# Reshaping a nanobody's interface with a UPF0102 protein

The target was the UPF0102 protein UZ11_BCD004000653, from Bacteroidota.

Target sequence: MKSNRLIGEKGESIACQYLIEHGYTLLERNWTVGHKEIDIICKDDDLYVFVEVKTRKVLKQGLPEESISEQKIKSVTDAALIFLEDKKYKDIRFDVISIILKNESQFELLHIKDAFY

Starting nanobody, numbered sequentially along the chain: EVQLLESGGGLVQAGDSLRLSCAASGRTFSISIMGWFRQAPGKEREFVAAILLIFGTTYYADSVKGRFTISRDNAKNTVYLQMNSLKPEDTAIYYCAAAPFPSNGGSFPPEEFGYWGQGTQVTVSS

Computed backbone of the complex, before any changes:
Amino acid sequence: MKSNRLIGEKGESIACQYLIEHGYTLLERNWTVGHKEIDIICKDDDLYVFVEVKTRKVLKQGLPEESISEQKIKSVTDAALIFLEDKKYKDIRFDVISIILKNESQFELLHIKDAFY
Amino acid sequence: EVQLLESGGGLVQAGDSLRLSCAASGRTFSISIMGWFRQAPGKEREFVAAILLIFGTTYYADSVKGRFTISRDNAKNTVYLQMNSLKPEDTAIYYCAAAPFPSNGGSFPPEEFGYWGQGTQVTVSS
Repeated sequence: MKSNRLIGEKGESIACQYLIEHGYTLLERNWTVGHKEIDIICKDDDLYVFVEVKTRKVLKQGLPEESISEQKIKSVTDAALIFLEDKKYKDIRFDVISIILKNESQFELLHIKDAFY
Repeated sequence: EVQLLESGGGLVQAGDSLRLSCAASGRTFSISIMGWFRQAPGKEREFVAAILLIFGTTYYADSVKGRFTISRDNAKNTVYLQMNSLKPEDTAIYYCAAAPFPSNGGSFPPEEFGYWGQGTQVTVSS
């Protein structure tokens, strides 16, 4: 019916490829604990990075980039702490990768490091 | 939903070159990596080369580095394997493979590829 899942899957594929290209080590995709989900978990050297991927298509109206709700921030941060329970780490970072799909082969990507805490 | 069609195989002499092609059709929007595996008689399927379709990062098995080059033409949804300085030990069925997401750590186990072509025979005589 609607292709929102397909658009999201494309955005996550682009984000994963971007992170690999920029030297990150991918750990998990769509990691779930209870009802909480983290789109991508990766490492930049020893730094754990939790990434929220936001994807949309360019439409006639071309909506501007939206902020992440406080409820989503809490959900992601709670999930990250559960992921880290059995791991040694010094610091963590929460990023957003925002993707606008222009057509089948063109996109714009913005990687916002340290986007929330 | 993704179909892969290989072409370009054949019989060549040691030292020759050959170019394999793999055209992808169907839900190509959903794949992010394409690559080549090969299987010699009585042996397990082994990784040869792979390419990330959006950013173009390439990976090669040690046995083919410097001799084989993987490339892509996204407008045609096609991936190529240029095989130079072929040796008799390169004789195998070559399979195109694709997956929706790249593997962690640059590992390419065949189990993580969900789409496969039918294979094309490459035979290198001495």

All structures and effects on binding described here were computed by a structure prediction model, and none was measured in a laboratory.

## The aromatic contacts

The first round changed F to N at position 101 in the binder's CDR3, where the ring had rested against target residues E12, S13 and R29. The variant ranked lower than its parent, the starting design, and could not be placed reliably. A small polar amide probably could not replace the ring's broad packing surface.

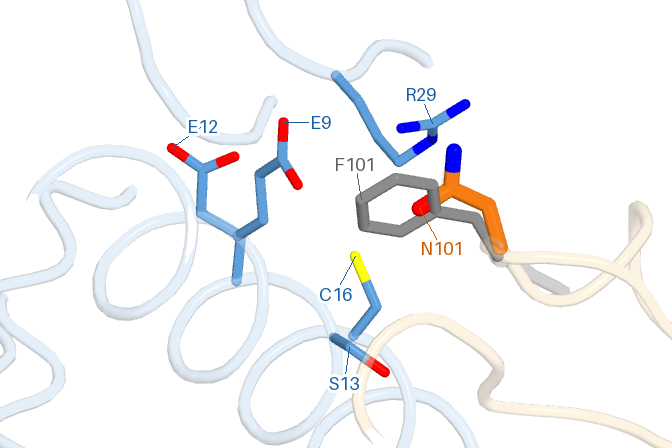
F to N at position 101, overlaid on the parent's pose, with the old side chain gray, the new one orange and target residues, including E12, S13 and R29, blue. Only one of the repeated predictions is pictured each time, with dashes for its possible hydrogen bonds; the text goes by what most predictions agree on, which may be fewer bonds.

The next round combined F to M at position 29, F to H at position 55 and Y to F at position 59. On the target, the first of these residues had met L6 and K10, the second Q17, Y18 and E21, and the third had grazed I20. The combination came out behind in the prediction. No dependable pose emerged; losing either phenylalanine may have cost hydrophobic packing, but the substitutions could not be judged separately.

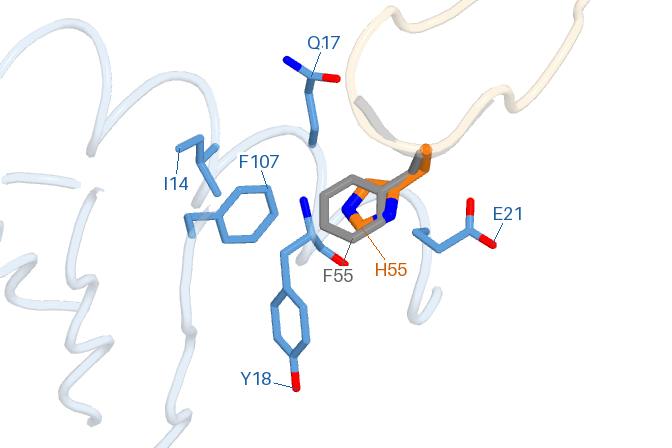
F to H at position 55, overlaid on the parent's pose near target Q17, Y18 and E21.

I to V at position 54 was then paired with F to Y at position 101. In CDR2, I54 had packed against target I14, Q17 and F107, with a backbone hydrogen bond to Q17, while F101 lay on target E12, S13 and R29. The pair was predicted to be deleterious. Its geometry was uncertain, leaving open whether the lost methyl group or the added hydroxyl mattered more.

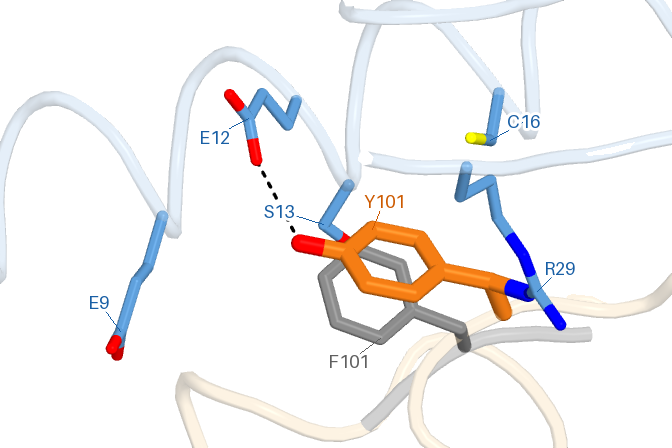
F to Y at position 101, with target E12, S13 and R29.

## CDR1 and CDR3 beside the target helix

Round four changed I to L at position 31, a CDR1 residue with no persistent target contact. This variant ranked higher and became the parent. L31 only brushed target S13 and Q17, while binder F55 lost contact with target E21, and binder F101 with target E12 and S13. These contacts did not explain the gain; leucine's different branching may have let the loop settle differently.

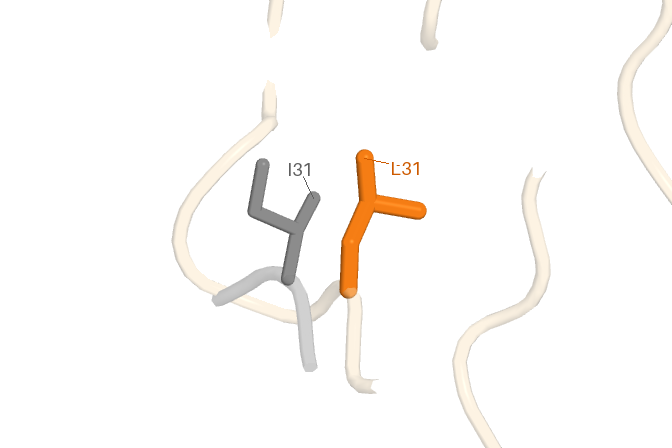
I to L at position 31, with no target residue close enough to be drawn.

Next came F to I at position 101, whose ring now lay against target C16 and R29. The modelled interaction got weaker. Isoleucine kept R29 but not C16, and contacts elsewhere were both gained and lost. Since polar asparagine and aliphatic isoleucine each fell short, this site probably needed the reach or flatness of a ring.

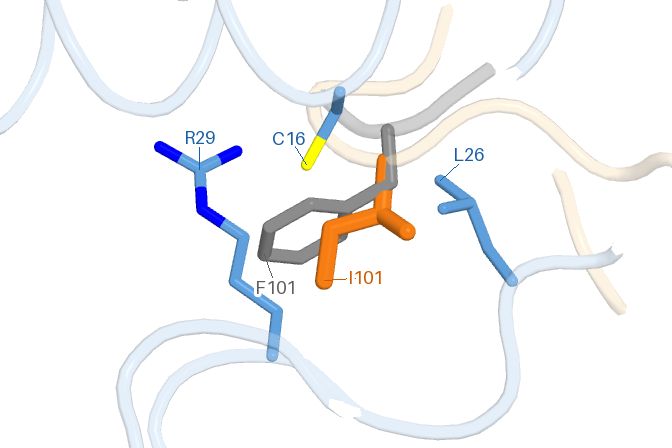
F to I at position 101, with target C16, L26 and R29.

Round six made two CDR3 substitutions, P to A at position 102 and N to W at position 104. The proline had packed against target C16, I20 and L26; the asparagine had touched target T25 and L26 and hydrogen-bonded to the L26 backbone. The variant was predicted to bind more weakly and had no trustworthy pose. Alanine may have loosened the loop, or tryptophan may have been too bulky to preserve that hydrogen bond.

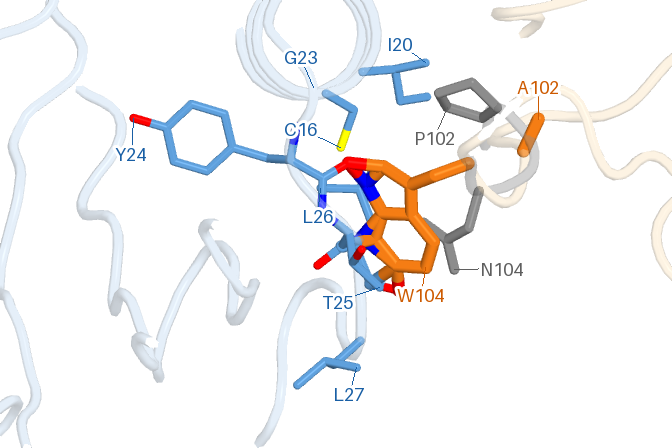
P to A at position 102 and N to W at position 104, with target C16, I20, T25 and L26.

R to A at position 27 shortened a CDR1 side chain that had only skimmed target L6. The substitution was predicted to be neutral, and the parent was kept. A27 made no lasting contact, although binder F29 gained a backbone hydrogen bond to target K10. The arginine apparently contributed little.

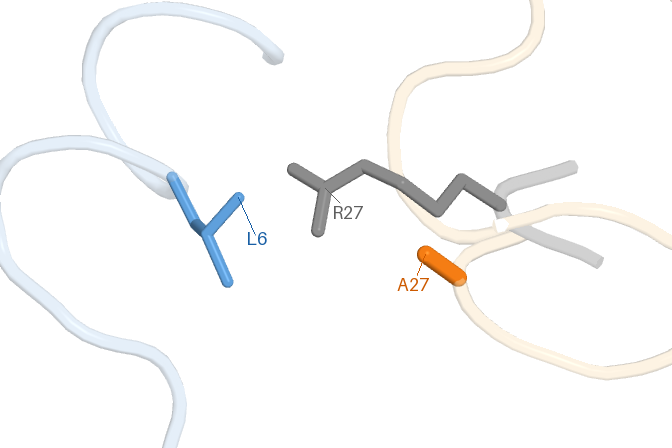
R to A at position 27, with target L6.

F to D at position 29 was tried with L to F at position 53. The phenylalanine had leaned on target L6, and the leucine had lightly touched target Q17. This design ranked far lower, without a reliable placement. A carboxylate would be a poor partner for the target's leucine, though a larger residue at position 53 could also have crowded CDR2.

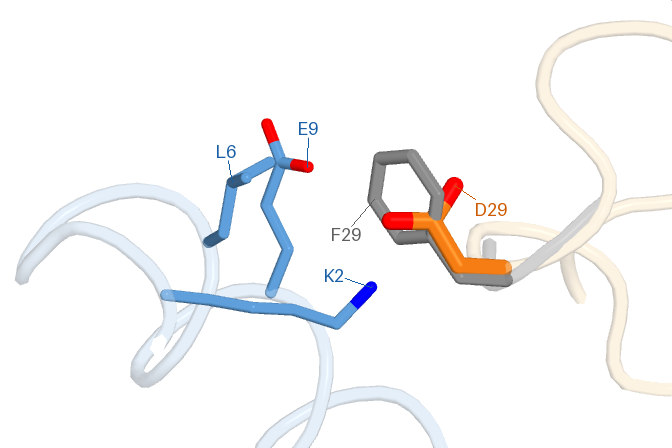
F to D at position 29, overlaid on the parent's pose near target K2, L6 and E9.

## Around the target's Q17 and E21

Round nine changed T to W at position 57, where the CDR2 threonine had hydrogen-bonded to target E21. The modelled interaction became much weaker, and no convincing pose remained. The large indole probably could not reproduce a bond made from so compact a residue.

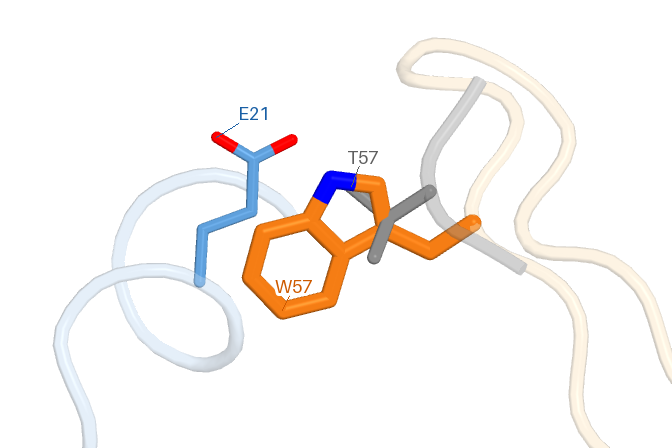
T to W at position 57, with target E21.

I to T at position 54 followed. In this parent, the isoleucine had packed against target S13, I14, Q17 and F107 and made a backbone hydrogen bond to Q17. Threonine came out ahead in the prediction and was carried forward. It kept the backbone bond and the F107 contact, and added a hydrogen bond to Q17. In CDR1, F29 and S30 gained backbone bonds to target K10 and S13, respectively, and S30 met target E9. Threonine likely suited this partly polar site because it retained isoleucine's branched shape while offering a hydroxyl.

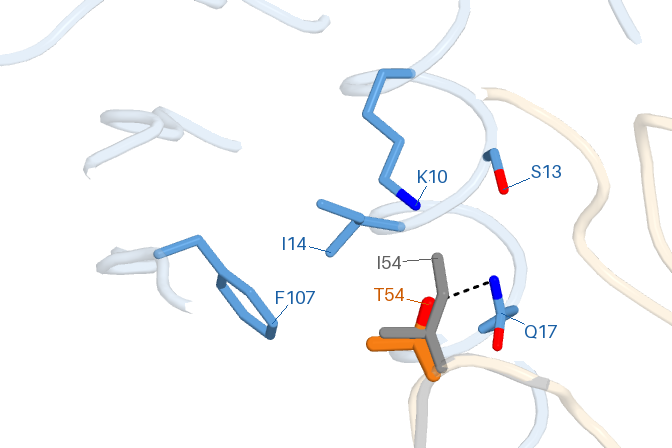
I to T at position 54, with target S13, I14, Q17 and F107.

The next round combined I to Q at position 33 with G to R at position 105, neither of which had held a steady target contact. The variant was predicted to bind much more tightly and became the parent. Q33 still made no lasting contact, but R105 lay against target I20 and hydrogen-bonded to the backbone of I20 and E21. Binder L52 also reached target E21. The arginine's reach toward the end of the helix was the more visible explanation, although an indirect effect of Q33 could not be excluded.

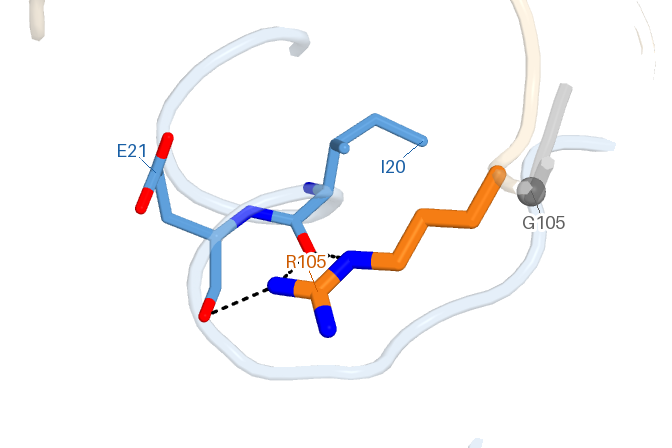
G to R at position 105, with target I20 and E21.

Round twelve introduced F to Y at position 29, L to F at position 31 and T to N at position 54. F29 had sat among target K2, L6, I7 and K10; L31 had brushed target S13 and Q17; T54 had bonded to target Q17 and touched F107. The set came out far behind in the prediction. Y29 retained only L6 and K10, without the backbone bond, and F31 merely grazed S13. N54 gained hydrogen bonds to target K10 and S13 but lacked threonine's side-chain bond to Q17, and binder L53 lost its backbone bond there. The new polar contacts apparently did not repay what was disturbed.

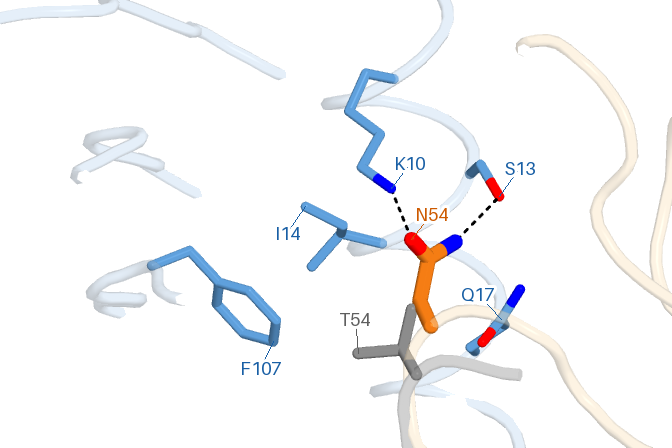
T to N at position 54, with target K10, S13, I14 and Q17.

## Along the target helix from K10 to I20

P to K at position 100 was paired with R to G at position 105. The proline had made glancing contact with target S13, while the arginine had engaged target I20 and E21. The pair was predicted to be strongly deleterious. Neither new residue held on to the target, and CDR2 lost contacts with target Q17 and E21. This fitted a useful role for a side chain at position 105, though K100 may have shared the blame.

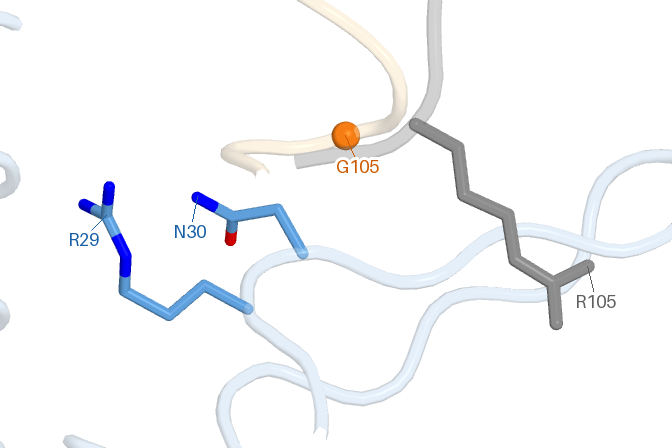
R to G at position 105, with the parent laid onto the variant's pose and target R29 and N30 drawn.

Round fourteen changed S to Y at position 32. The serine had hydrogen-bonded to target S13 and rested against Q17. The variant ranked far lower and could not be positioned with confidence. There was probably no room for a ring so close to the helix.

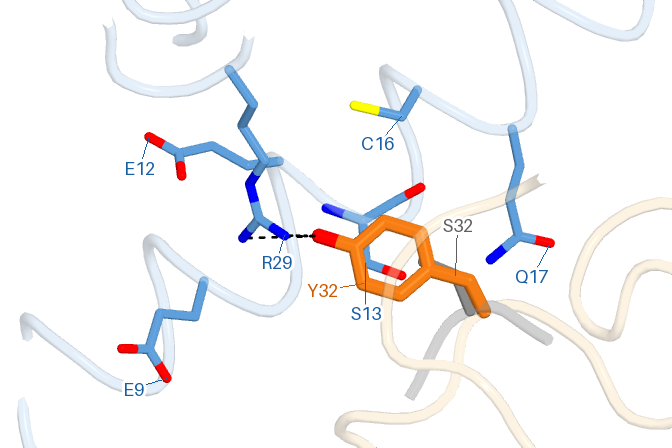
S to Y at position 32, with target S13, C16 and Q17.

Then came T to A at position 58, P to D at position 100 and R to K at position 105. T58 had lacked a stable contact, P100 had grazed target S13, and R105 had touched target I20 and bonded to the backbone of I20 and E21. The combination was predicted to be beneficial and became the parent. A58 and D100 contacted the target no more than their predecessors, K105 kept the I20 packing without the hydrogen bonds, and binder F101 lost target E12. The contacts left the gain unexplained, but suggested that arginine's bonds were dispensable here.

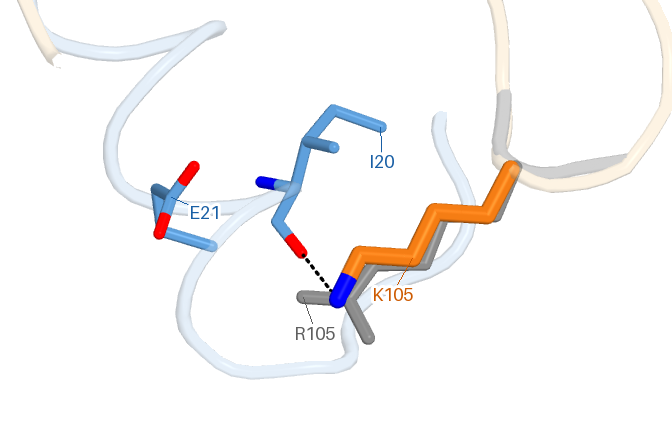
R to K at position 105, with target I20 and E21.

K to Q at position 105 replaced the lysine lying against target I20. The ranking was essentially unchanged, so lysine stayed. Glutamine also packed against I20 and added a hydrogen bond to its backbone. A side chain long enough to reach that residue seemed to matter more than a positive charge.

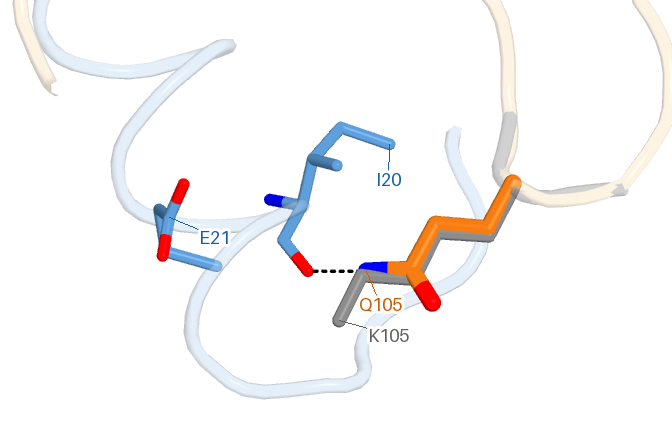
K to Q at position 105, with target I20 and E21.

Round seventeen combined S to G at position 32, S to R at position 103 and K to R at position 105. S32 had engaged target S13 and Q17, while S103 had brushed target I20 and K105 had packed against it. The modelled interaction got much weaker, with no credible pose. Because arginine had been accommodated at position 105 earlier, the lost serine hydroxyl at 32 or the added bulk at 103 seemed the likelier cause.

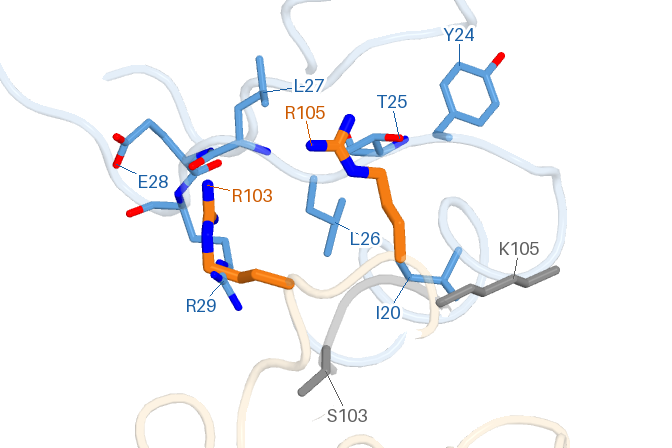
S to R at position 103 and K to R at position 105, overlaid on the parent's pose near target I20, T25 and L26.

F to Y at position 29 was also tried with T to P at position 54. F29 had contacted target K2, L6, I7 and K10, and T54 had touched target F107 and bonded to Q17 through both backbone and side chain. The variant was predicted to bind far more weakly, and its placement was unresolved. Proline, lacking both a hydroxyl and a backbone NH, may have disrupted the bonds to Q17, though tyrosine at position 29 had now appeared in two large setbacks.

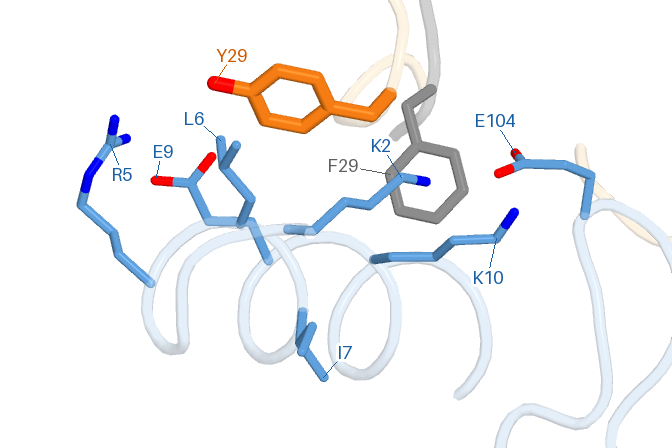
F to Y at position 29, with target K2, L6, I7 and K10.

## The interface as a whole

The best design came from round fifteen and ranked far higher than the start, with a confidently predicted interface. It carried I to L at position 31, I to Q at position 33, I to T at position 54, T to A at position 58, P to D at position 100 and G to K at position 105.

Final sequence: EVQLLESGGGLVQAGDSLRLSCAASGRTFSLSQMGWFRQAPGKEREFVAAILLTFGTAYYADSVKGRFTISRDNAKNTVYLQMNSLKPEDTAIYYCAAADFPSNKGSFPPEEFGYWGQGTQVTVSS

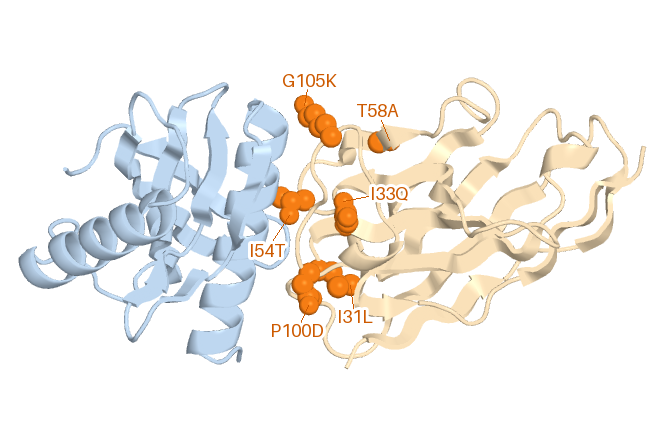
The final complex, with the target pale blue, the binder pale orange and side chains that differ from the start as orange spheres.

The predictions favored a binder that met the target's S13, Q17 and E21 with small hydrogen-bonding side chains, namely S32, T54 and T57, supported by backbone bonds from CDR1 and CDR2. Around this polar center they favored hydrophobic packing: binder F29 on target L6, I7 and K10, binder F55 on target Y18 and F107, and binder F101 on target C16 and R29. The preferred CDR3 also kept P102 and N104 against target L26 and reached target I20 with a long side chain at position 105, whether lysine or uncharged glutamine. Leucine was preferred to isoleucine at position 31, for no clear reason.

The predictions argued against bulky aromatics at binder positions 32 and 57, and against giving up the ring at 101. Designs that replaced the binder's F29, F55, P102 or N104, or put valine, asparagine or proline at position 54, also ranked lower, but these substitutions were only tried alongside others, so their individual costs remained uncertain.